A nanobody against a bacterial DUF2203 family protein

The target is a bacterial DUF2203 family protein, or possibly one domain of it: MKLFTVEEANRLLPKVRAIVEEIQRAHRQLRAFREEARRAAQKSEANGGIDGGALFAAALVGMSERILELETLGVQLKDCERGLVDFPHLRDGRVVLLCWHVGEGDQIEWWHEWDAGFAGRQRL

The starting nanobody, numbered sequentially rather than by an antibody scheme: QVQLVESGGGLVQPRGSLRLSCAASGFIGDILAMSWYRQAPGKEREMVSTIVISTGVTNYSDSVKGRFTISRDNAKNTVYLHMNSLKPEDTAVYYCNAQLKRGYPWGQGTQVTVSS

The two are predicted to dock like this:
């Protein structure tokens, strides 16, 4: 586990945003593909599955690689649909989480206790 | 269930040194950090020092920085507080605390008295 100061987390945020946006995009592609594959299976269209399978596998590999990239940076992905991430941080003798999602600005403004979620966030 | 047992408190002269120990036992696999707190008579309990177990990263209150050192022995599941250059204002009950993924067990405390 890597611990971040607020400054370190903010410095990494442009890279984290880019990674998380790719994860969100891949997540939407996988969901859309599952609907198309289910519809194609109902029509018994076997040949369309080969091309769709390659696209599905590429999206899955791409998403997995981006998630691993976050883990390597020490950043925790909490919700791929919302683009929600946490950064481990030491505050007042406790390990807490700096909290940010894609819809927020270019600086981290929130933290929460380790065992609390987004709803338990407090302003820095 | 995690149990914390402090030891090493006592009476010491100003400018003296003392080493506190906190032994952790029970289900210790979920410990994120271990800390020392202290409470002087008539005052609120305050953080003294913390060590993050997985990284070894340490933190100190301003009042002890440069004088106290926190360290760990993972083989013994024990955390130490080495206190140097002790002052009368360091007189307090010192408590060990563990941050688990769920829960914050406390030890019963050990008295440190610094008297001139």
């Amino acid at each position: 586990m890597k611990l971040f100061t607020v400054e370190e987390a903010n410095r990494l945020l442009p890279k984290v945003r880019a990674i998380v946006e790719e994860i969100q995009r891949a997540h939407r592609q996988l969901r859309a593909f599952r609907e198309e594959a289910r519809r194609a299976a109902q029509k018994s269209e076997a040949n369309g599955g080969i091309d769709g399978g390659a696209l599905f596998a590429a999206a899955l590999v791409g998403m997995s690689e981006r998630i691993l990239e976050l883990e390597t940076l020490g950043v925790q992905l909490k919700d791929c649909e919302r683009g929600l991430v946490d950064f481990p941080h030491l505050r007042d003798g406790r390990v807490v989480l700096l909290c940010w999602h894609v819809g927020e600005g270019d600086q981290i403004e929130w933290w929460h206790e380790w065992d609390a979620g987004f709803a338990g966030r407090q302003r820095l | 269930q995690v149990q914390l047992v402090e030891s090493g408190g006592g009476l010491v002269q100003p400018r003296g040194s003392l080493r506190l120990s906190c032994a952790a036992s029970g289900f210790i696999g979920d410990i994120l950090a271990m800390s020392w707190y202290r409470q002087a008579p008539g005052k609120e309990r305050e953080m003294v020092s913390t060590i993050v177990i997985s990284t070894g990263v340490t933190n100190y209150s301003d009042s002890v920085k440069g004088r106290f050192t926190i360290s760990r022995d993972n083989a013994k599941n024990t955390v130490y507080l080495h206190m140097n250059s002790l002052k009368p204002e360091d007189t307090a009950v010192y408590y060990c605390n563990a941050q688990l993924k769920r829960g914050y067990p406390w030890g019963q405390g050990t008295q440190v008295t610094v008297s001139s």

All structures and binding outcomes here are computed predictions, not laboratory measurements.

Step 1. Once Asn59His is introduced, the nanobody is predicted to bind more tightly than the starting design. This CDR2 position rests against the target's Leu90 before and after the mutation. The imidazole ring may offer that hydrophobic strand residue a broader surface than the small amide does. His59 is carried forward.

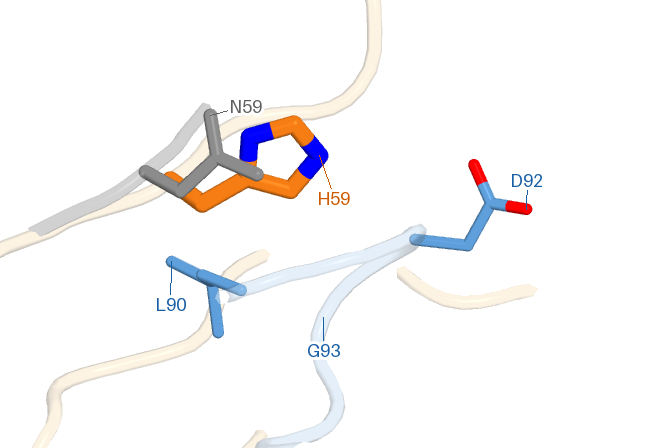
Asn59His near the target's Leu90, Asp92 and Gly93, with the old side chain gray, the new one orange and target residues blue. Dashes in these pictures mark polar contacts in a single prediction; the text goes by what most predictions agree on, which may be fewer bonds.

Step 2. The Ser54Asp variant is likely a far looser binder than the running best. Ser54, in CDR2, only grazes the target's Met1, yet with aspartate there the complex has no reliable predicted arrangement. A carboxylate may be costly to shield from water beside methionine, although so light a contact hardly explains the size of the loss.

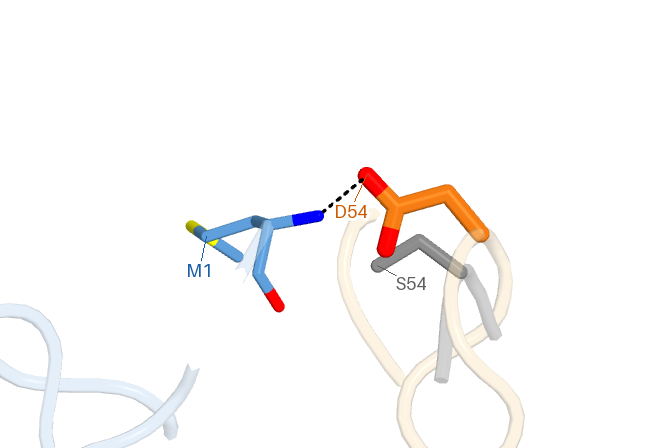
Ser54Asp beside the target's Met1.

Step 3. For the variant combining Ser54Asp and Tyr104Arg, predicted affinity declines sharply. Tyr104, in CDR3, lies against the target's Arg94 in the running best, but the variant cannot be placed with confidence. Ser54Asp does as much alone, so this step says little about arginine at 104.

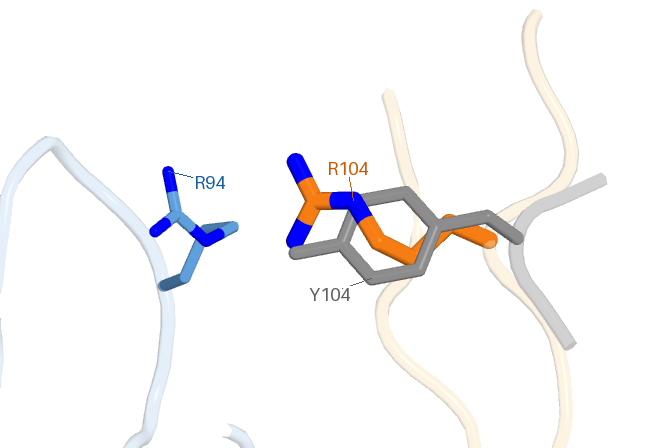
Tyr104Arg beside the target's Arg94.

Step 4. Modelled binding after Thr55Ile and Val57Ser, both in CDR2, is stronger. Thr55 only brushes the target's Met1 and Leu3, whereas Ile55 settles against both, as suits a hydrophobic side chain. Position 57 goes the other way, with serine keeping little of valine's contact with Leu3.

Elsewhere, the binder's Ser35 and Tyr37 gain hydrogen bonds to the target backbone at Gly93 and Asp92, respectively. Its Thr50 loses a hydrogen bond to Gly93, and its Val52 leaves Leu3. The interface seems to reseat slightly, and neither mutation can be credited alone. Both are carried forward.

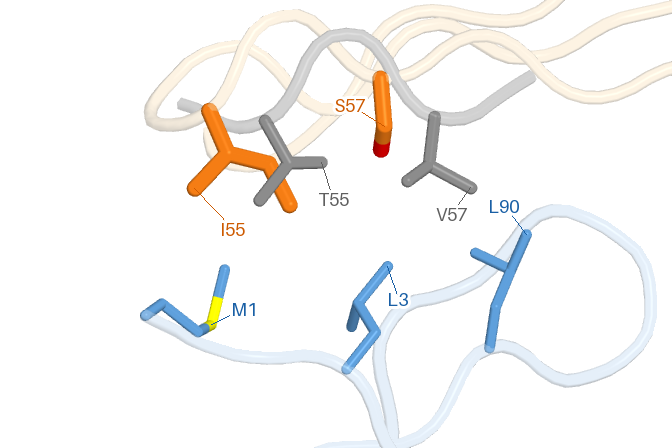
Thr55Ile and Val57Ser with the target's Met1, Leu3 and Leu90.

Step 5. With Ala33Ser, the nanobody is predicted to bind neither more tightly nor more weakly. In CDR1, Ala33 makes marginal contact with the target's Val95, while Ser33 forms a hydrogen bond to the backbone of Gly93. The new bond may only repay the cost of taking a hydroxyl out of water. Ala33 stays.

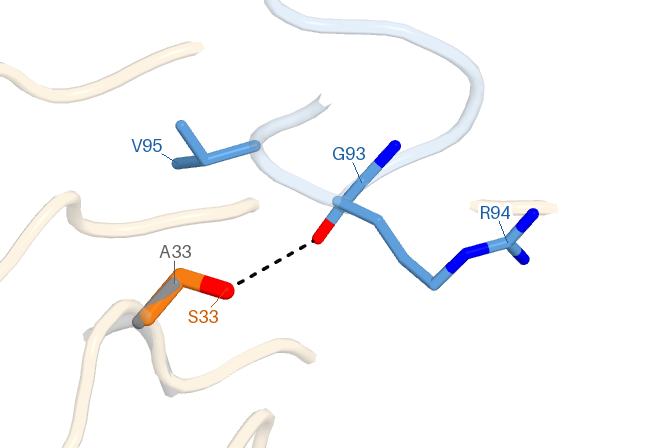
Ala33Ser near the target's Gly93, Arg94 and Val95.

Step 6. Ser54Asp, now made on the design from step 4, is again likely to bind far more loosely than the running best. Serine still just reaches the target's Met1, and aspartate again leaves no dependable model of the complex. The penalty persists despite the altered neighbors at 55 and 57, which points to aspartate itself being unsuited to this spot.

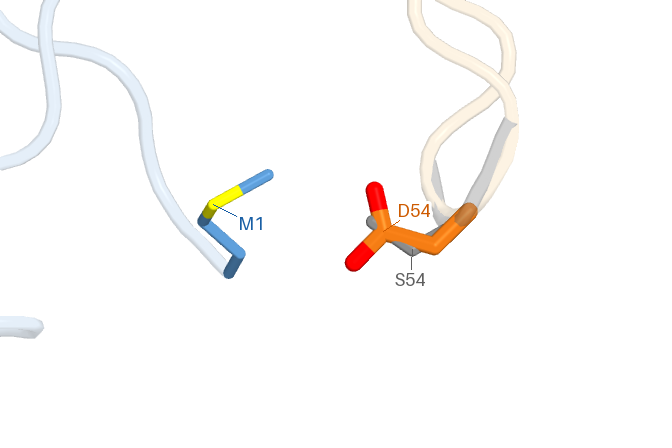
Ser54Asp next to the target's Met1.

Step 7. For the variant with Thr50Val and Ile55Met, computed affinity falls steeply. In the running best, these CDR2 residues meet the target's Gly93 and its Met1 and Leu3, respectively; the variant finds no convincing position. Valine removes a hydroxyl beside the target's backbone, and methionine replaces a compact, branched side chain with a longer, more flexible one. Either could be responsible.

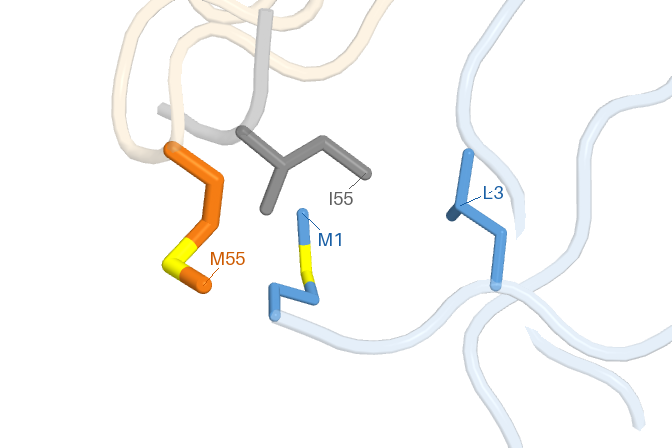
Ile55Met with the target's Met1 and Leu3.

Step 8. Predicted binding after Ser35Gly and Gln99Asp is much weaker. Ser35, in CDR1, hydrogen-bonds to the backbone of the target's Gly93. Gln99, in CDR3, lies along Arg94 and Val95 and hydrogen-bonds to the Val95 backbone. Glycine has no hydroxyl, and aspartate is shorter than glutamine and cannot donate a side-chain hydrogen bond. With no trustworthy complex, the likely explanation is the loss of one or both backbone anchors, which a negative charge near Arg94 does not offset.

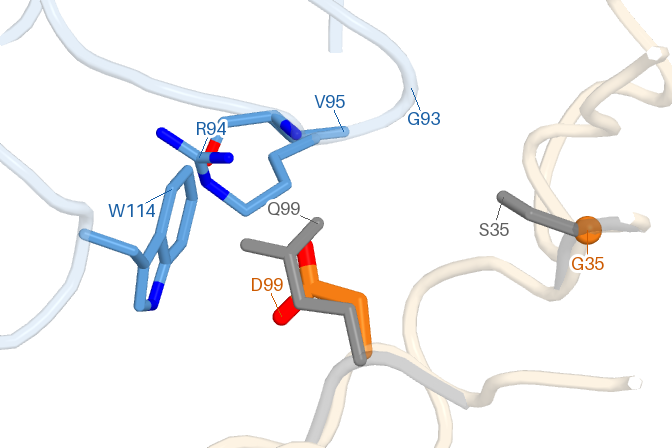
Gln99Asp and Ser35Gly laid onto the earlier design's pose, with the target's Gly93, Arg94, Val95 and Trp114.

Step 9. Once Ser54Thr and Tyr104Ile are introduced, the nanobody is expected to bind about as well as before. Threonine keeps serine's faint contact with the target's Met1, and isoleucine takes over tyrosine's place against Arg94. Position 54 thus appears to accept another small, neutral residue, and position 104 does not seem to need an aromatic ring. Neither mutation is kept.

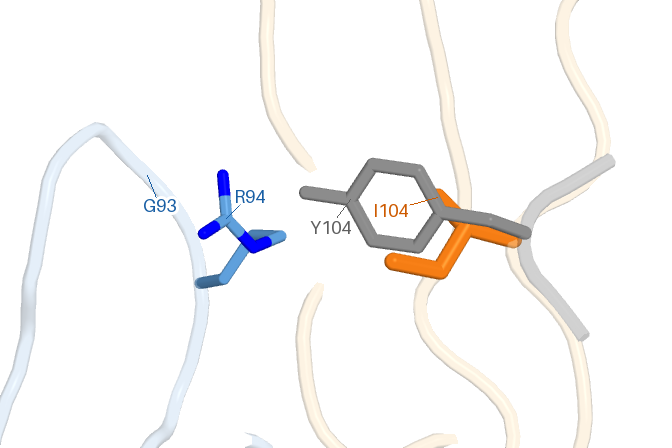
Tyr104Ile with the target's Gly93 and Arg94.

Step 10. The variant carrying Ile28Thr and His59Asn is likely a looser binder than the running best. Position 28, in CDR1, has no consistent contact with the target in either form, and Asn59 still meets the target's Leu90. Since this undoes step 1, the loss fits a preference for histidine at 59, though an indirect effect of Ile28Thr cannot be excluded.

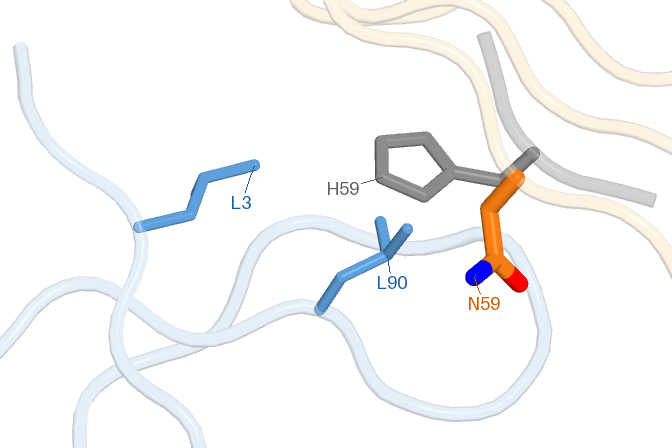
His59Asn near the target's Leu3 and Leu90.

Step 11. For the Val52Leu and Tyr104Ile variant, predicted affinity drops far below that of the running best. The nanobody also docks differently. Position 52, in CDR2, leaves the target's Val95 for Phe56, and position 104 leaves Arg94 for Ile67 and Leu77. Tyr104Ile is tolerated in step 9, so suspicion falls on leucine, which may be too long for the space valine fills at the original site.

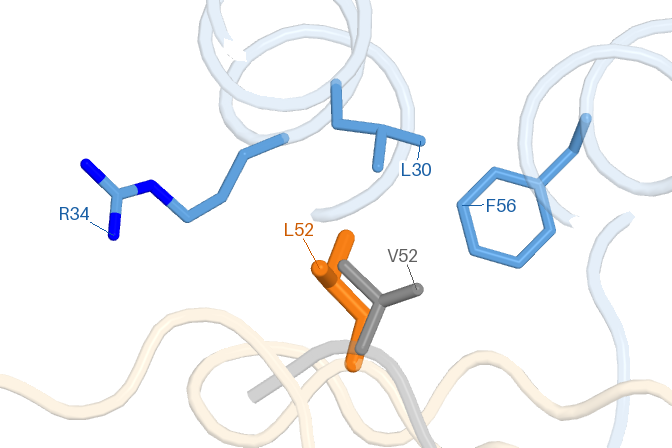
Val52Leu, with the old binder laid onto the new pose, near the target's Leu30, Arg34 and Phe56.

Step 12. Modelled binding after Val52Trp is far weaker. Valine's contact with the target's Val95 gives way to an unresolved binding arrangement. This single mutation supports the reading of step 11: position 52 probably sits in a confined space, where a large indole would hold the surfaces apart despite being hydrophobic.

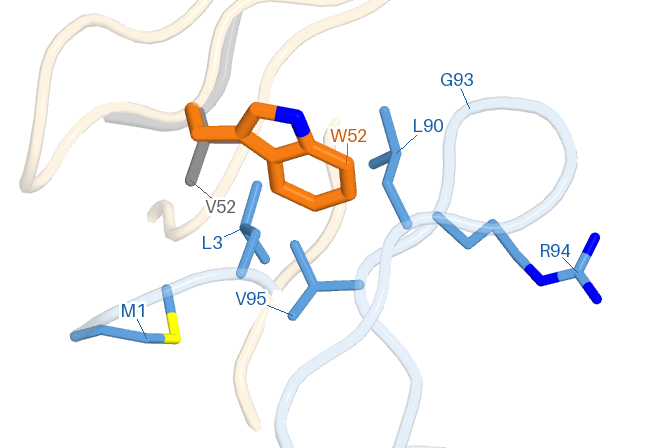
Val52Trp laid onto the earlier design's pose, among the target's Met1, Leu3, Leu90, Gly93, Arg94 and Val95.

Step 13. With Leu32Val and Gln99Phe, the nanobody becomes a much weaker binder in the prediction. Leu32, in CDR1, leans on the target's Trp114, which the shorter valine may not reach. Phenylalanine at 99 adds bulk beside Arg94 and Val95 and cannot make glutamine's hydrogen bond to the backbone. The variant has no credible placement, and the two effects cannot be separated.

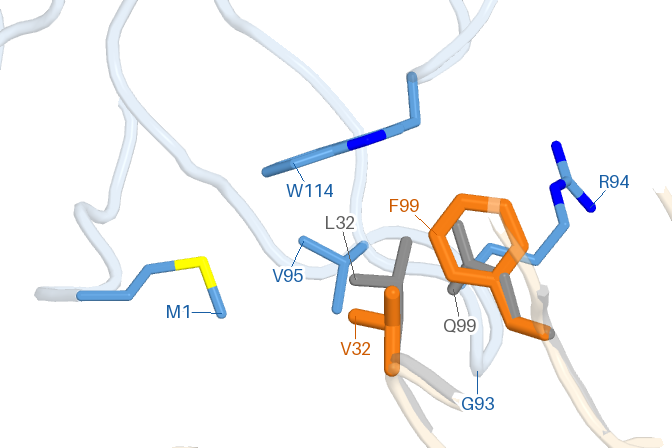
Gln99Phe and Leu32Val laid onto the earlier design's pose, with the target's Met1, Gly93, Arg94, Val95 and Trp114.

Step 14. The Leu32Gly variant is likely to bind far more loosely than the running best. Removing the side chain that meets the target's Trp114 is enough to leave the complex undefined. Leucine against an indole is a good hydrophobic pairing and probably helps seat the nanobody, though glycine may also make CDR1 more flexible.

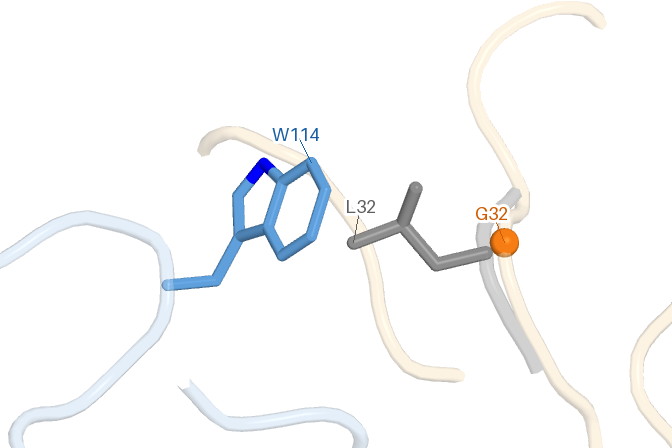
Leu32Gly laid onto the earlier design's pose, beside the target's Trp114.

Step 15. For the variant with Val52Leu and Ser57Tyr, computed affinity declines heavily. Val52 sits against the target's Val95 and Ser57 skims Leu3; with both enlarged, no clear binding position emerges. This agrees with the other attempts to enlarge position 52, so tyrosine at 57 cannot be judged separately.

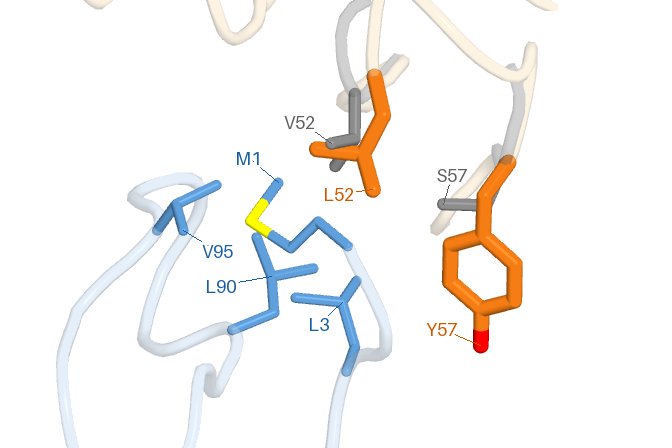
Val52Leu and Ser57Tyr laid onto the earlier design's pose, with the target's Met1, Leu3, Leu90 and Val95.

Step 16. Predicted binding after Thr50Tyr and Ser57Pro is far weaker, and the complex is again uncertain. Thr50 lies directly against the target's Gly93, where there may be little room for an aromatic ring. Proline replaces a serine that scarcely reaches Leu3, but it also removes a backbone NH and could distort CDR2. Either mutation might account for the loss.

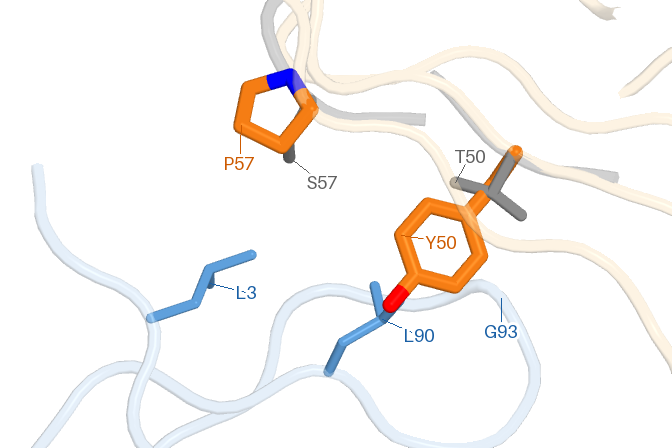
Thr50Tyr and Ser57Pro laid onto the earlier design's pose, with the target's Leu3, Leu90 and Gly93.

Step 17. Once Leu32Ala and Arg102Leu are introduced, the nanobody is expected to bind much more weakly, with no settled orientation on the target. Arg102, in CDR3, has only a glancing contact with the target's Asp115, and leucine removes any charge attraction there. Shortening Leu32 away from Trp114 is the likelier cause, given that Leu32Gly alone has a similar effect.

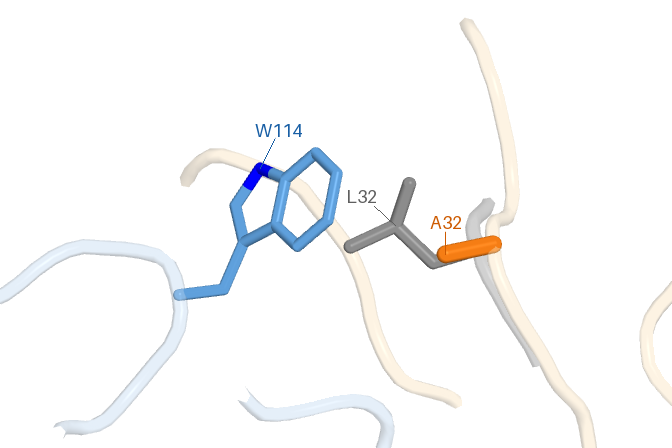
Leu32Ala laid onto the earlier design's pose, next to the target's Trp114.

Step 18. The variant with Thr58Ile and Tyr104Arg is likely a tighter binder than the running best. Position 58, in CDR2, makes no lasting target contact as either residue. Arg104 lies against the target's Arg94 as tyrosine does, despite bringing two positive charges close together. Arginines can stack, but these contacts alone do not explain the gain.

Elsewhere, the binder's framework residue Met47 gains contact with the target's Gly93, and its Thr50 recovers the hydrogen bond to that residue's backbone. A closer fit on this loop may be the reason, though neither mutation is isolated. Both are carried forward.

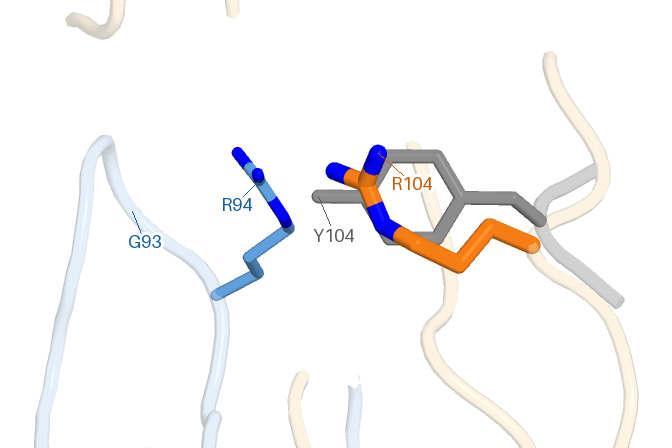
Tyr104Arg with the target's Gly93 and Arg94.

The best design overall is the one from step 18, which carries Thr55Ile, Val57Ser, Thr58Ile, Asn59His and Tyr104Arg. It is predicted to bind far better than the starting design, with moderate confidence in the modelled interface.

Its sequence is: QVQLVESGGGLVQPRGSLRLSCAASGFIGDILAMSWYRQAPGKEREMVSTIVISIGSIHYSDSVKGRFTISRDNAKNTVYLHMNSLKPEDTAVYYCNAQLKRGRPWGQGTQVTVSS

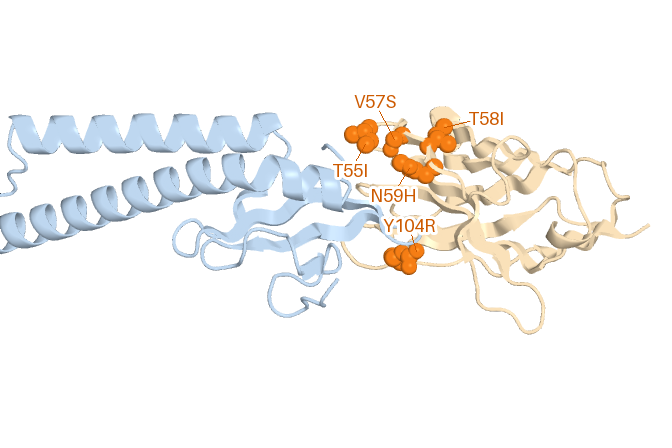
The whole final complex, with the target pale blue, the binder pale orange and the side chains that differ from the start as orange spheres.

The predictions favor a binder that grips the target's backbone from Asp92 to Val95 with neutral hydrogen-bonding side chains. On the nanobody, Tyr37 engages Asp92, Ser35 and Thr50 engage Gly93, and Gln99 engages Val95, while Met47 rests against Asp92 and Gly93. Around this center, they favor well-fitted hydrophobic contacts: the binder's Leu32 on Trp114, its compact Val52 on Val95, and its Ile55, paired with Ser57, on Met1 and Leu3. Histidine is preferred to asparagine at 59, against the target's Leu90. Position 104 is more permissive, with tyrosine, isoleucine and arginine all able to lie against the target's Arg94.

The predictions most clearly disfavor aspartate at binder position 54, a larger residue at 52 and a shortened side chain at 32. Replacing Ser35, Thr50 or Gln99 also looks risky, although each is changed only alongside another mutation.